Biochemist: Which surface of our target, a DUF1540 domain-containing protein from Clostridium, does this minibinder cover?

Target: MNKLGCSAMDCVNNISGLCSANVILVTGHDASSSSGTQCGTFAEKSFKNAVTSVGNTNYVGELKQIFSNNSEILMSPEVKCEARKCAYNKRGECSADNLVIFGPEARSSYGTACETFIEG

Starting binder: GIEIKEDEDGKYIIFKGKEDDKEMEMKVEKDGNRIKKIEFKTKNSKTIYSGEGRKEYSLEDIYFIFLKFFLLFVLFN

Structure prediction before any mutation:
Amino acid sequence: MNKLGCSAMDCVNNISGLCSANVILVTGHDASSSSGTQCGTFAEKSFKNAVTSVGNTNYVGELKQIFSNNSEILMSPEVKCEARKCAYNKRGECSADNLVIFGPEARSSYGTACETFIEG
Amino acid sequence: GIEIKEDEDGKYIIFKGKEDDKEMEMKVEKDGNRIKKIEFKTKNSKTIYSGEGRKEYSLEDIYFIFLKFFLLFVLFN
């Protein structure tokens, strides 16, 4: 399982830099660098987006993380990826052990990027 | 609809909903920014989750975590 950190604090799935989605999609099919990628699953915090994200939320992972006494990442999404040039992309699945989504001021998917992207 | 209330002391956040003749309540107990207990209640059942979690969460994180939990509880029961 990939361990994901995310600086997009305005995302409805972001909990203290972790992601509570069951599945995310990194977009940017023809990206040649991190800046050409985005988290396509990003949704700004709002009541409406909380409603639409109910079906893609890792509730078991949230409980494990909330009641954990250590800093271990227990909650992380499955990462699907469209960026065909990334060395970690194996048939649309991310093979990186650790991922970072960067977007501290993001208000949409376009403000995010997969910082872990590496062309290969 | 769904009604959300925080008690005056900030120790509890209470989510209430009604669908048909079913009343559903979720009560979140917190100590400052730490989550202590979650209680789900219907007419005929009560389920409690609690633990020794020491991680502090922002009030916004707490709101969205438990809003989604309650929406799941209401929409799929």

Structural biologist: A largely hydrophobic helical patch and the more polar loops beside it. Every structure and outcome here is computed, and none has been tested experimentally.

Biochemist: Binder S50, on a strand, grazes target F67. True or false: with S50D, predicted binding falls below the starting baseline.

Structural biologist: True, far below. The pose shifts, D50 hydrogen-bonds to target S71, and binder I35 and I38 lose contact with target I66 and F67, respectively. A charge may be unwelcome beside that greasy patch. The baseline stands.

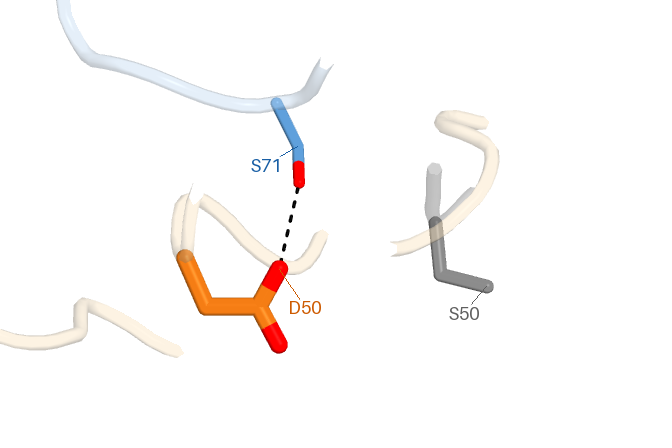
S50D near target S71, with the old binder laid onto the new pose, the old side chain gray, the new orange and target residues blue. The close-ups each come from a single predicted structure, whose polar contacts are dashed; some don't hold up in repeat predictions, and the text doesn't count them.

Biochemist: In a binder loop, G51 skims target F67, G53 skims I66 through N69, and Y57 rests on I15 and I66 while hydrogen-bonding to the Q65 backbone. Would you expect G51V+G53I+Y57L to destabilise the complex?

Structural biologist: Yes, it is likely destabilised, so the variant is dropped. The valine meets target F67 and the isoleucine I66 and F67, but the leucine keeps only I66. Losing tyrosine's reach and hydroxyl may hurt, though no swap is isolated.

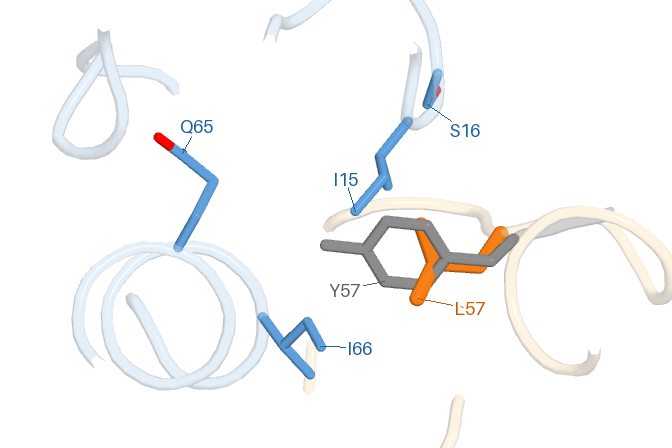
Y57L with target I15, S16, Q65 and I66.

Biochemist: Binder I38, on a strand, lies against target F67. Is it true that I38L would leave binding unaffected?

Structural biologist: No, predicted binding drops sharply. The binder repositions, and L38 meets target I73 instead. Isoleucine's branching may suit both the strand and the fit against F67, and it stays.

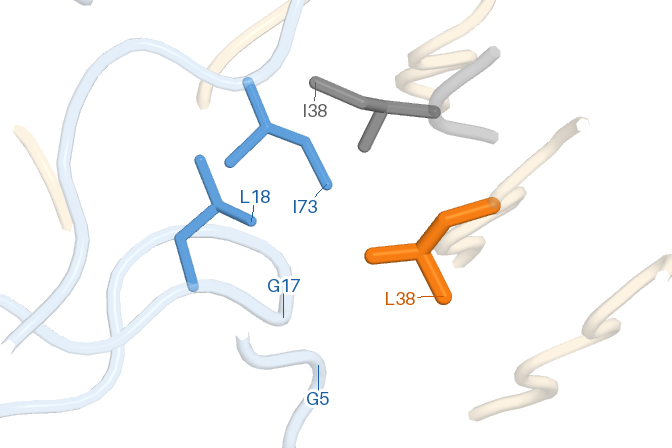
I38L with target G5, G17, L18 and I73, the old binder laid onto the new pose.

Biochemist: Back to binder G53, which skims target I66 through N69. True or false: with G53K, the binder no longer matches the baseline.

Structural biologist: False; it is predicted to bind about as well. The lysine only brushes target I66, F67 and S68, so its charge probably stays in solvent. The swap isn't kept.

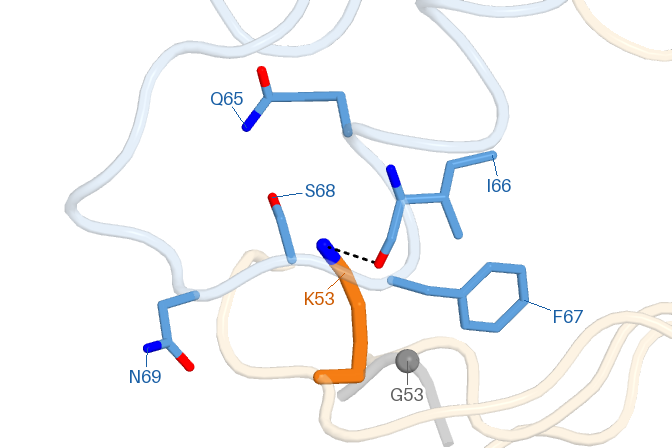
G53K beside target Q65 through N69.

Biochemist: On the binder helix, F69 sits against target Y59, E62 and L63. Would you expect F69Y to destabilise the complex?

Structural biologist: No, it is likely stabilised greatly, and this becomes the baseline. The ring keeps target Y59 and L63 and gains a hydrogen bond to the Y59 backbone. Binder I38 now reaches target I66, and binder Y49 meets L63 and F67, although some polar contacts go. The hydroxyl, the wider packing or both may explain the gain.

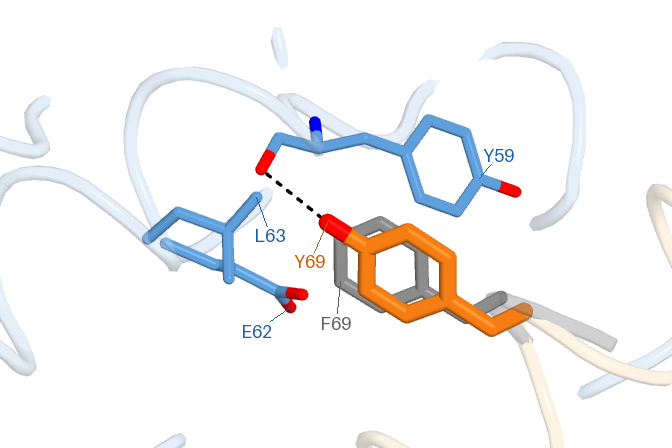
F69Y with target Y59, E62 and L63.

Biochemist: Binder loop residue E52 makes glancing contact with target F67, S68 and N69. Is it true that E52K would leave binding unaffected?

Structural biologist: Yes, predicted binding is essentially unaffected. Lysine is just as peripheral, which suggests charge matters little here. E52 stays.

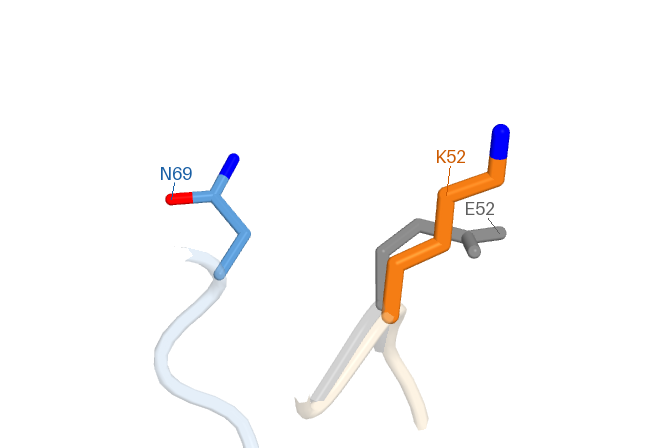
E52K near target N69.

Biochemist: Binder I35 touches target I66 and F67. R54 pairs backbones with target S68 and touches N69 and N70, while D61 lies against I15 and S16, hydrogen-bonding to the latter's backbone. True or false: I35M+R54N+D61M weakens binding.

Structural biologist: True, by a wide margin in the prediction, so none is kept. M35 retains only target I66, N54 loses the backbone pairing, and M61 retains only I15. Lost hydrogen bonds plausibly contribute, but the blame can't be divided.

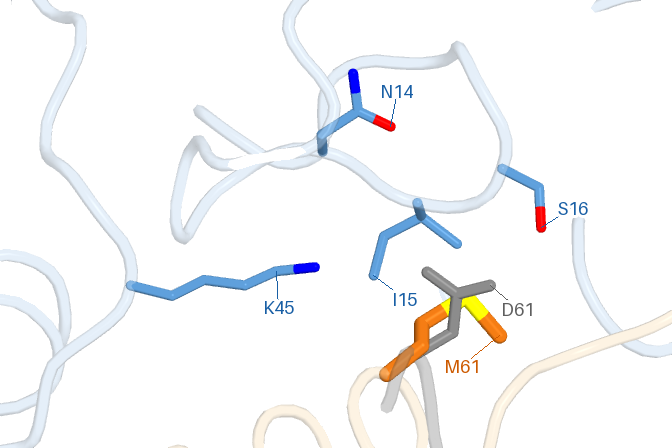
D61M with target N14, I15, S16 and K45.

Biochemist: Binder G51 hardly reaches target F67. Would you expect G51V alone to destabilise the complex?

Structural biologist: Yes, it is likely destabilised severely. Valine settles against target F67, so the contacts don't explain the drop. Perhaps the loop needs a backbone shape that glycine adopts more easily. G51 stays.

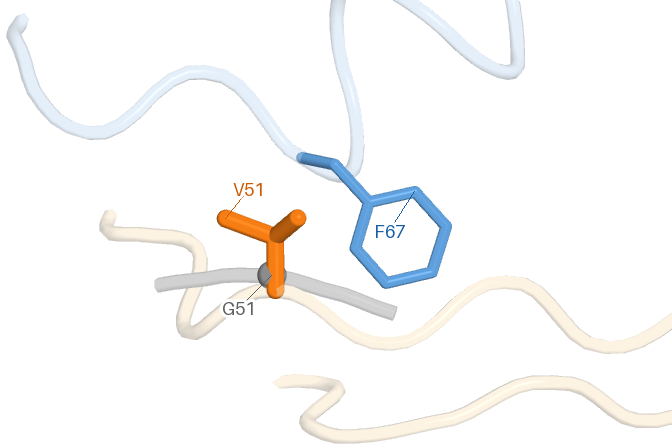
G51V beside target F67.

Biochemist: Binder helix residue L67 leans on target F47 and A50. Is it true that L67W would leave binding unaffected?

Structural biologist: No, computed binding drops, so leucine stays. Tryptophan has the same partners, but binder K68 trades its hydrogen bond to target S20 for one to S53, and binder L71 loses target F47. The bulk probably disturbs its neighbours.

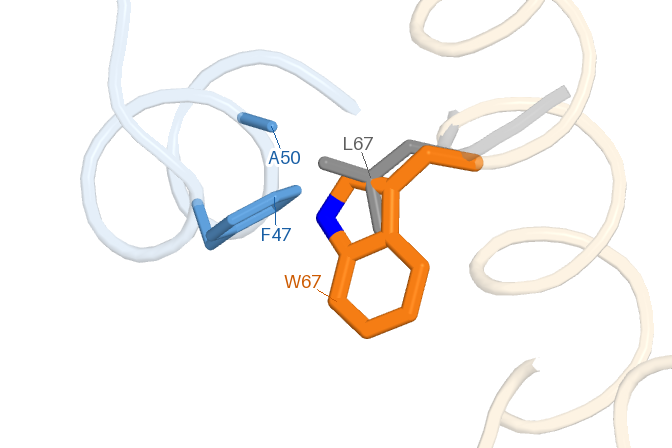
L67W with target F47 and A50.

Biochemist: Binder K37 grazes target F67, E60 forms a salt bridge with target K45, and D61 holds target I15 and S16. True or false: K37F+E60I+D61I binds less well than the baseline.

Structural biologist: True, it is predicted to bind far less well and is discarded. F37 remains marginal, I60 has no steady partner, and I61 keeps only target I15. Hydrophobic side chains can't replace a salt bridge or hydrogen bond, which may explain the combined loss.

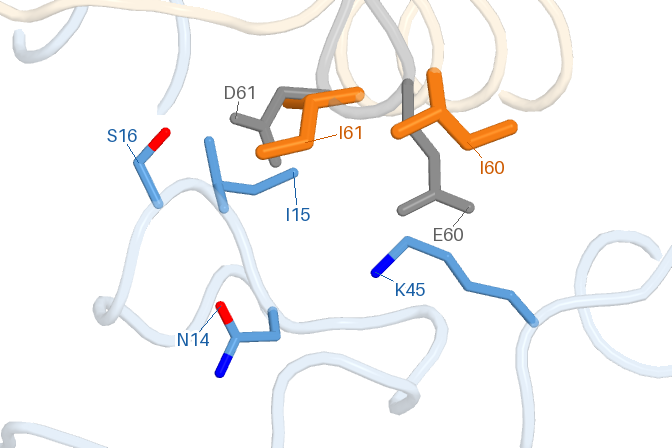
E60I+D61I with target N14, I15, S16 and K45.

Biochemist: Binder T42 has no lasting target contact. K55 touches target S16 and L18, hydrogen-bonding to the S16 backbone, and L72 rests on target V54 and Y59. Would you expect T42D+K55N+L72F to destabilise the complex?

Structural biologist: Yes, the modelled complex is much less stable, and the baseline holds. D42 stays clear of the target, F72 keeps the same partners, and N55 switches to target S68, which loses its backbone pairing with binder R54. That rearrangement may be costly, though the other swaps could contribute.

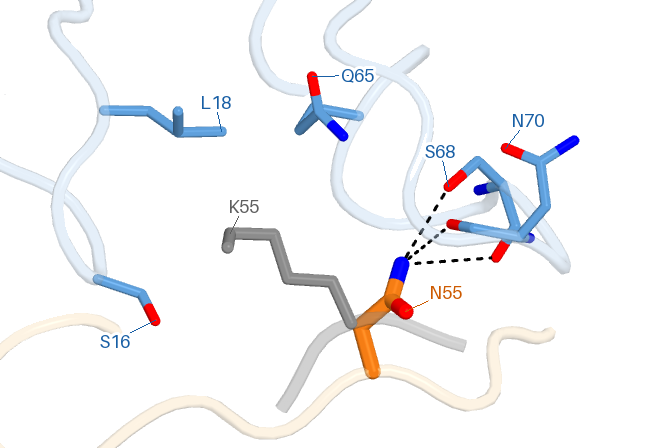
K55N with target S16, L18, Q65, S68 and N70.

Biochemist: Binder R54 runs along target S68 through N70, K55 holds S16 and L18, and Y69 engages Y59 and L63. Is it true that R54Y+K55R+Y69F would leave binding unaffected?

Structural biologist: No, predicted binding rises, making this the baseline. Y54 keeps the old contacts and extends to target S71, while R55 adds a hydrogen bond to S16. F69 keeps the packing but loses the bond to target Y59, so that bond is dispensable here. The broad ring and arginine's extra donors may more than compensate, but neither is tested alone.

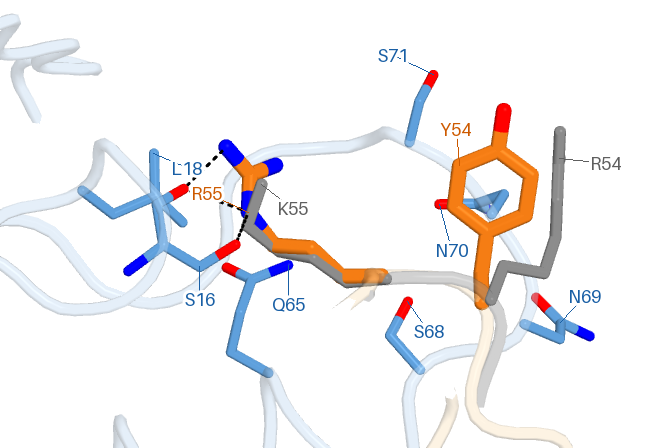
R54Y+K55R with target S16, L18, Q65 and S68 through S71.

Biochemist: Binder E52 now rests against target N69. True or false: E52K weakens binding on this baseline.

Structural biologist: False; predicted binding is about equal. Lysine also rests on target N69, which apparently accepts either charge, and binder G53 gains a backbone hydrogen bond with target S68 without evident benefit. The swap isn't adopted.

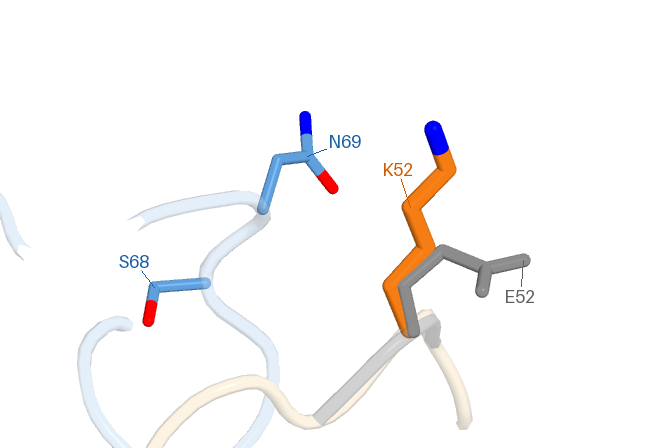
E52K with target S68 and N69.

Biochemist: Binder K37, on a strand, only brushes target F67. Would you expect K37Y to destabilise the complex?

Structural biologist: No, stability likely stays the same, as does the baseline. Tyrosine also just brushes target F67, so this position seems poorly placed to add packing.

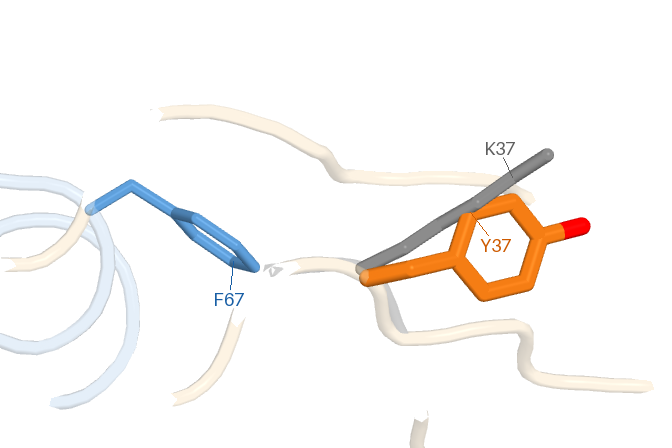
K37Y near target F67.

Biochemist: On the next binder strand, Y49 covers target L63 and F67. Is it true that Y49V would leave binding unaffected?

Structural biologist: Yes, essentially so in the prediction. Valine keeps target F67 and gives up L63, perhaps cheaply because binder F69 also covers it. Y49 stays.

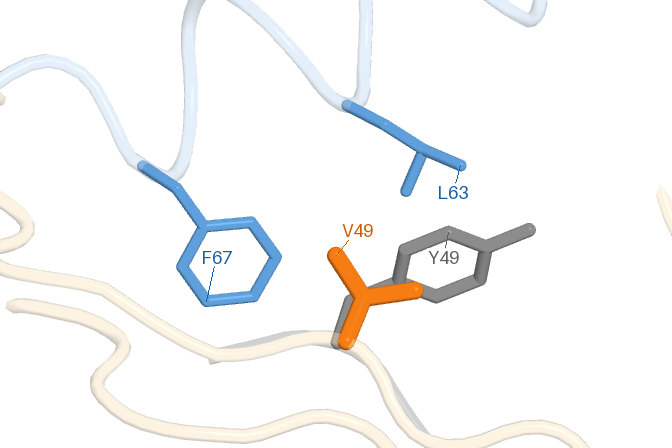
Y49V with target L63 and F67.

Biochemist: Binder I38 contacts target I66 and F67, F69 contacts Y59 and L63, and L75 skims V51 and V54. True or false: I38M+F69W+L75F falls short of the baseline.

Structural biologist: True, it is predicted to bind less well and is set aside. W69 adds a hydrogen bond to target E62 and F75 settles on V54, but M38 only grazes L63 and F67. Losing isoleucine's fit may outweigh the gains, consistent with I38L, though these swaps aren't separated.

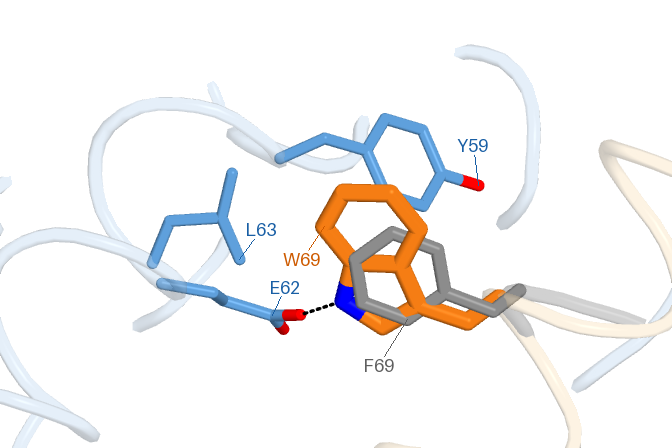
F69W with target Y59, E62 and L63.

Biochemist: Which variant is best overall?

Structural biologist: The one carrying R54Y+K55R, with position 69 back at phenylalanine. It is predicted to bind far better than the start, with a confidently modelled interface.

Final binder: GIEIKEDEDGKYIIFKGKEDDKEMEMKVEKDGNRIKKIEFKTKNSKTIYSGEGYREYSLEDIYFIFLKFFLLFVLFN

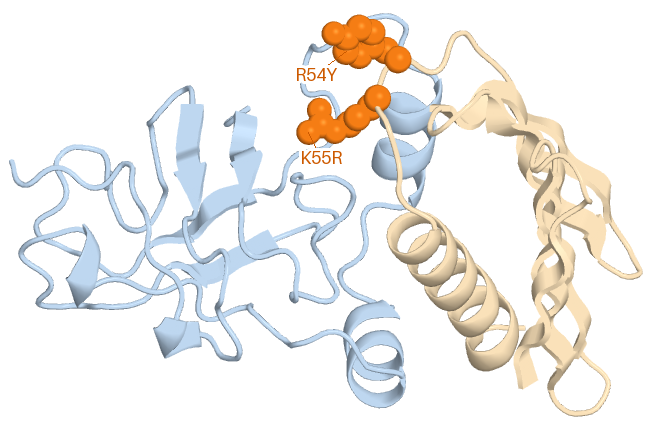
The whole final complex, target pale blue and binder pale orange, with the R54Y+K55R side chains as orange spheres.

Biochemist: So what does this target want from a binder?

Structural biologist: The predictions favour well-fitted hydrophobic side chains over its helices: binder I35 and I38 on target I66 and F67, phenylalanine or tyrosine at 69 on Y59 and L63, and leucines at 67, 71 and 72 across F47, A50, V51, V54 and Y59.

Around that patch they favour polar partners: binder E60 for target K45, D61 and R55 for S16, and K68 for S20 and T57, with binder Y54 lying along target S68 through S71.

They disfavour aspartate at binder position 50, valine at 51, leucine at 38 and tryptophan at 67. Combinations that make 60 or 61 hydrophobic, or shorten 54 or 55 to asparagine, also fare poorly. Positions 37, 49, 52 and 53 tolerate the single swaps tried, without predicted gain.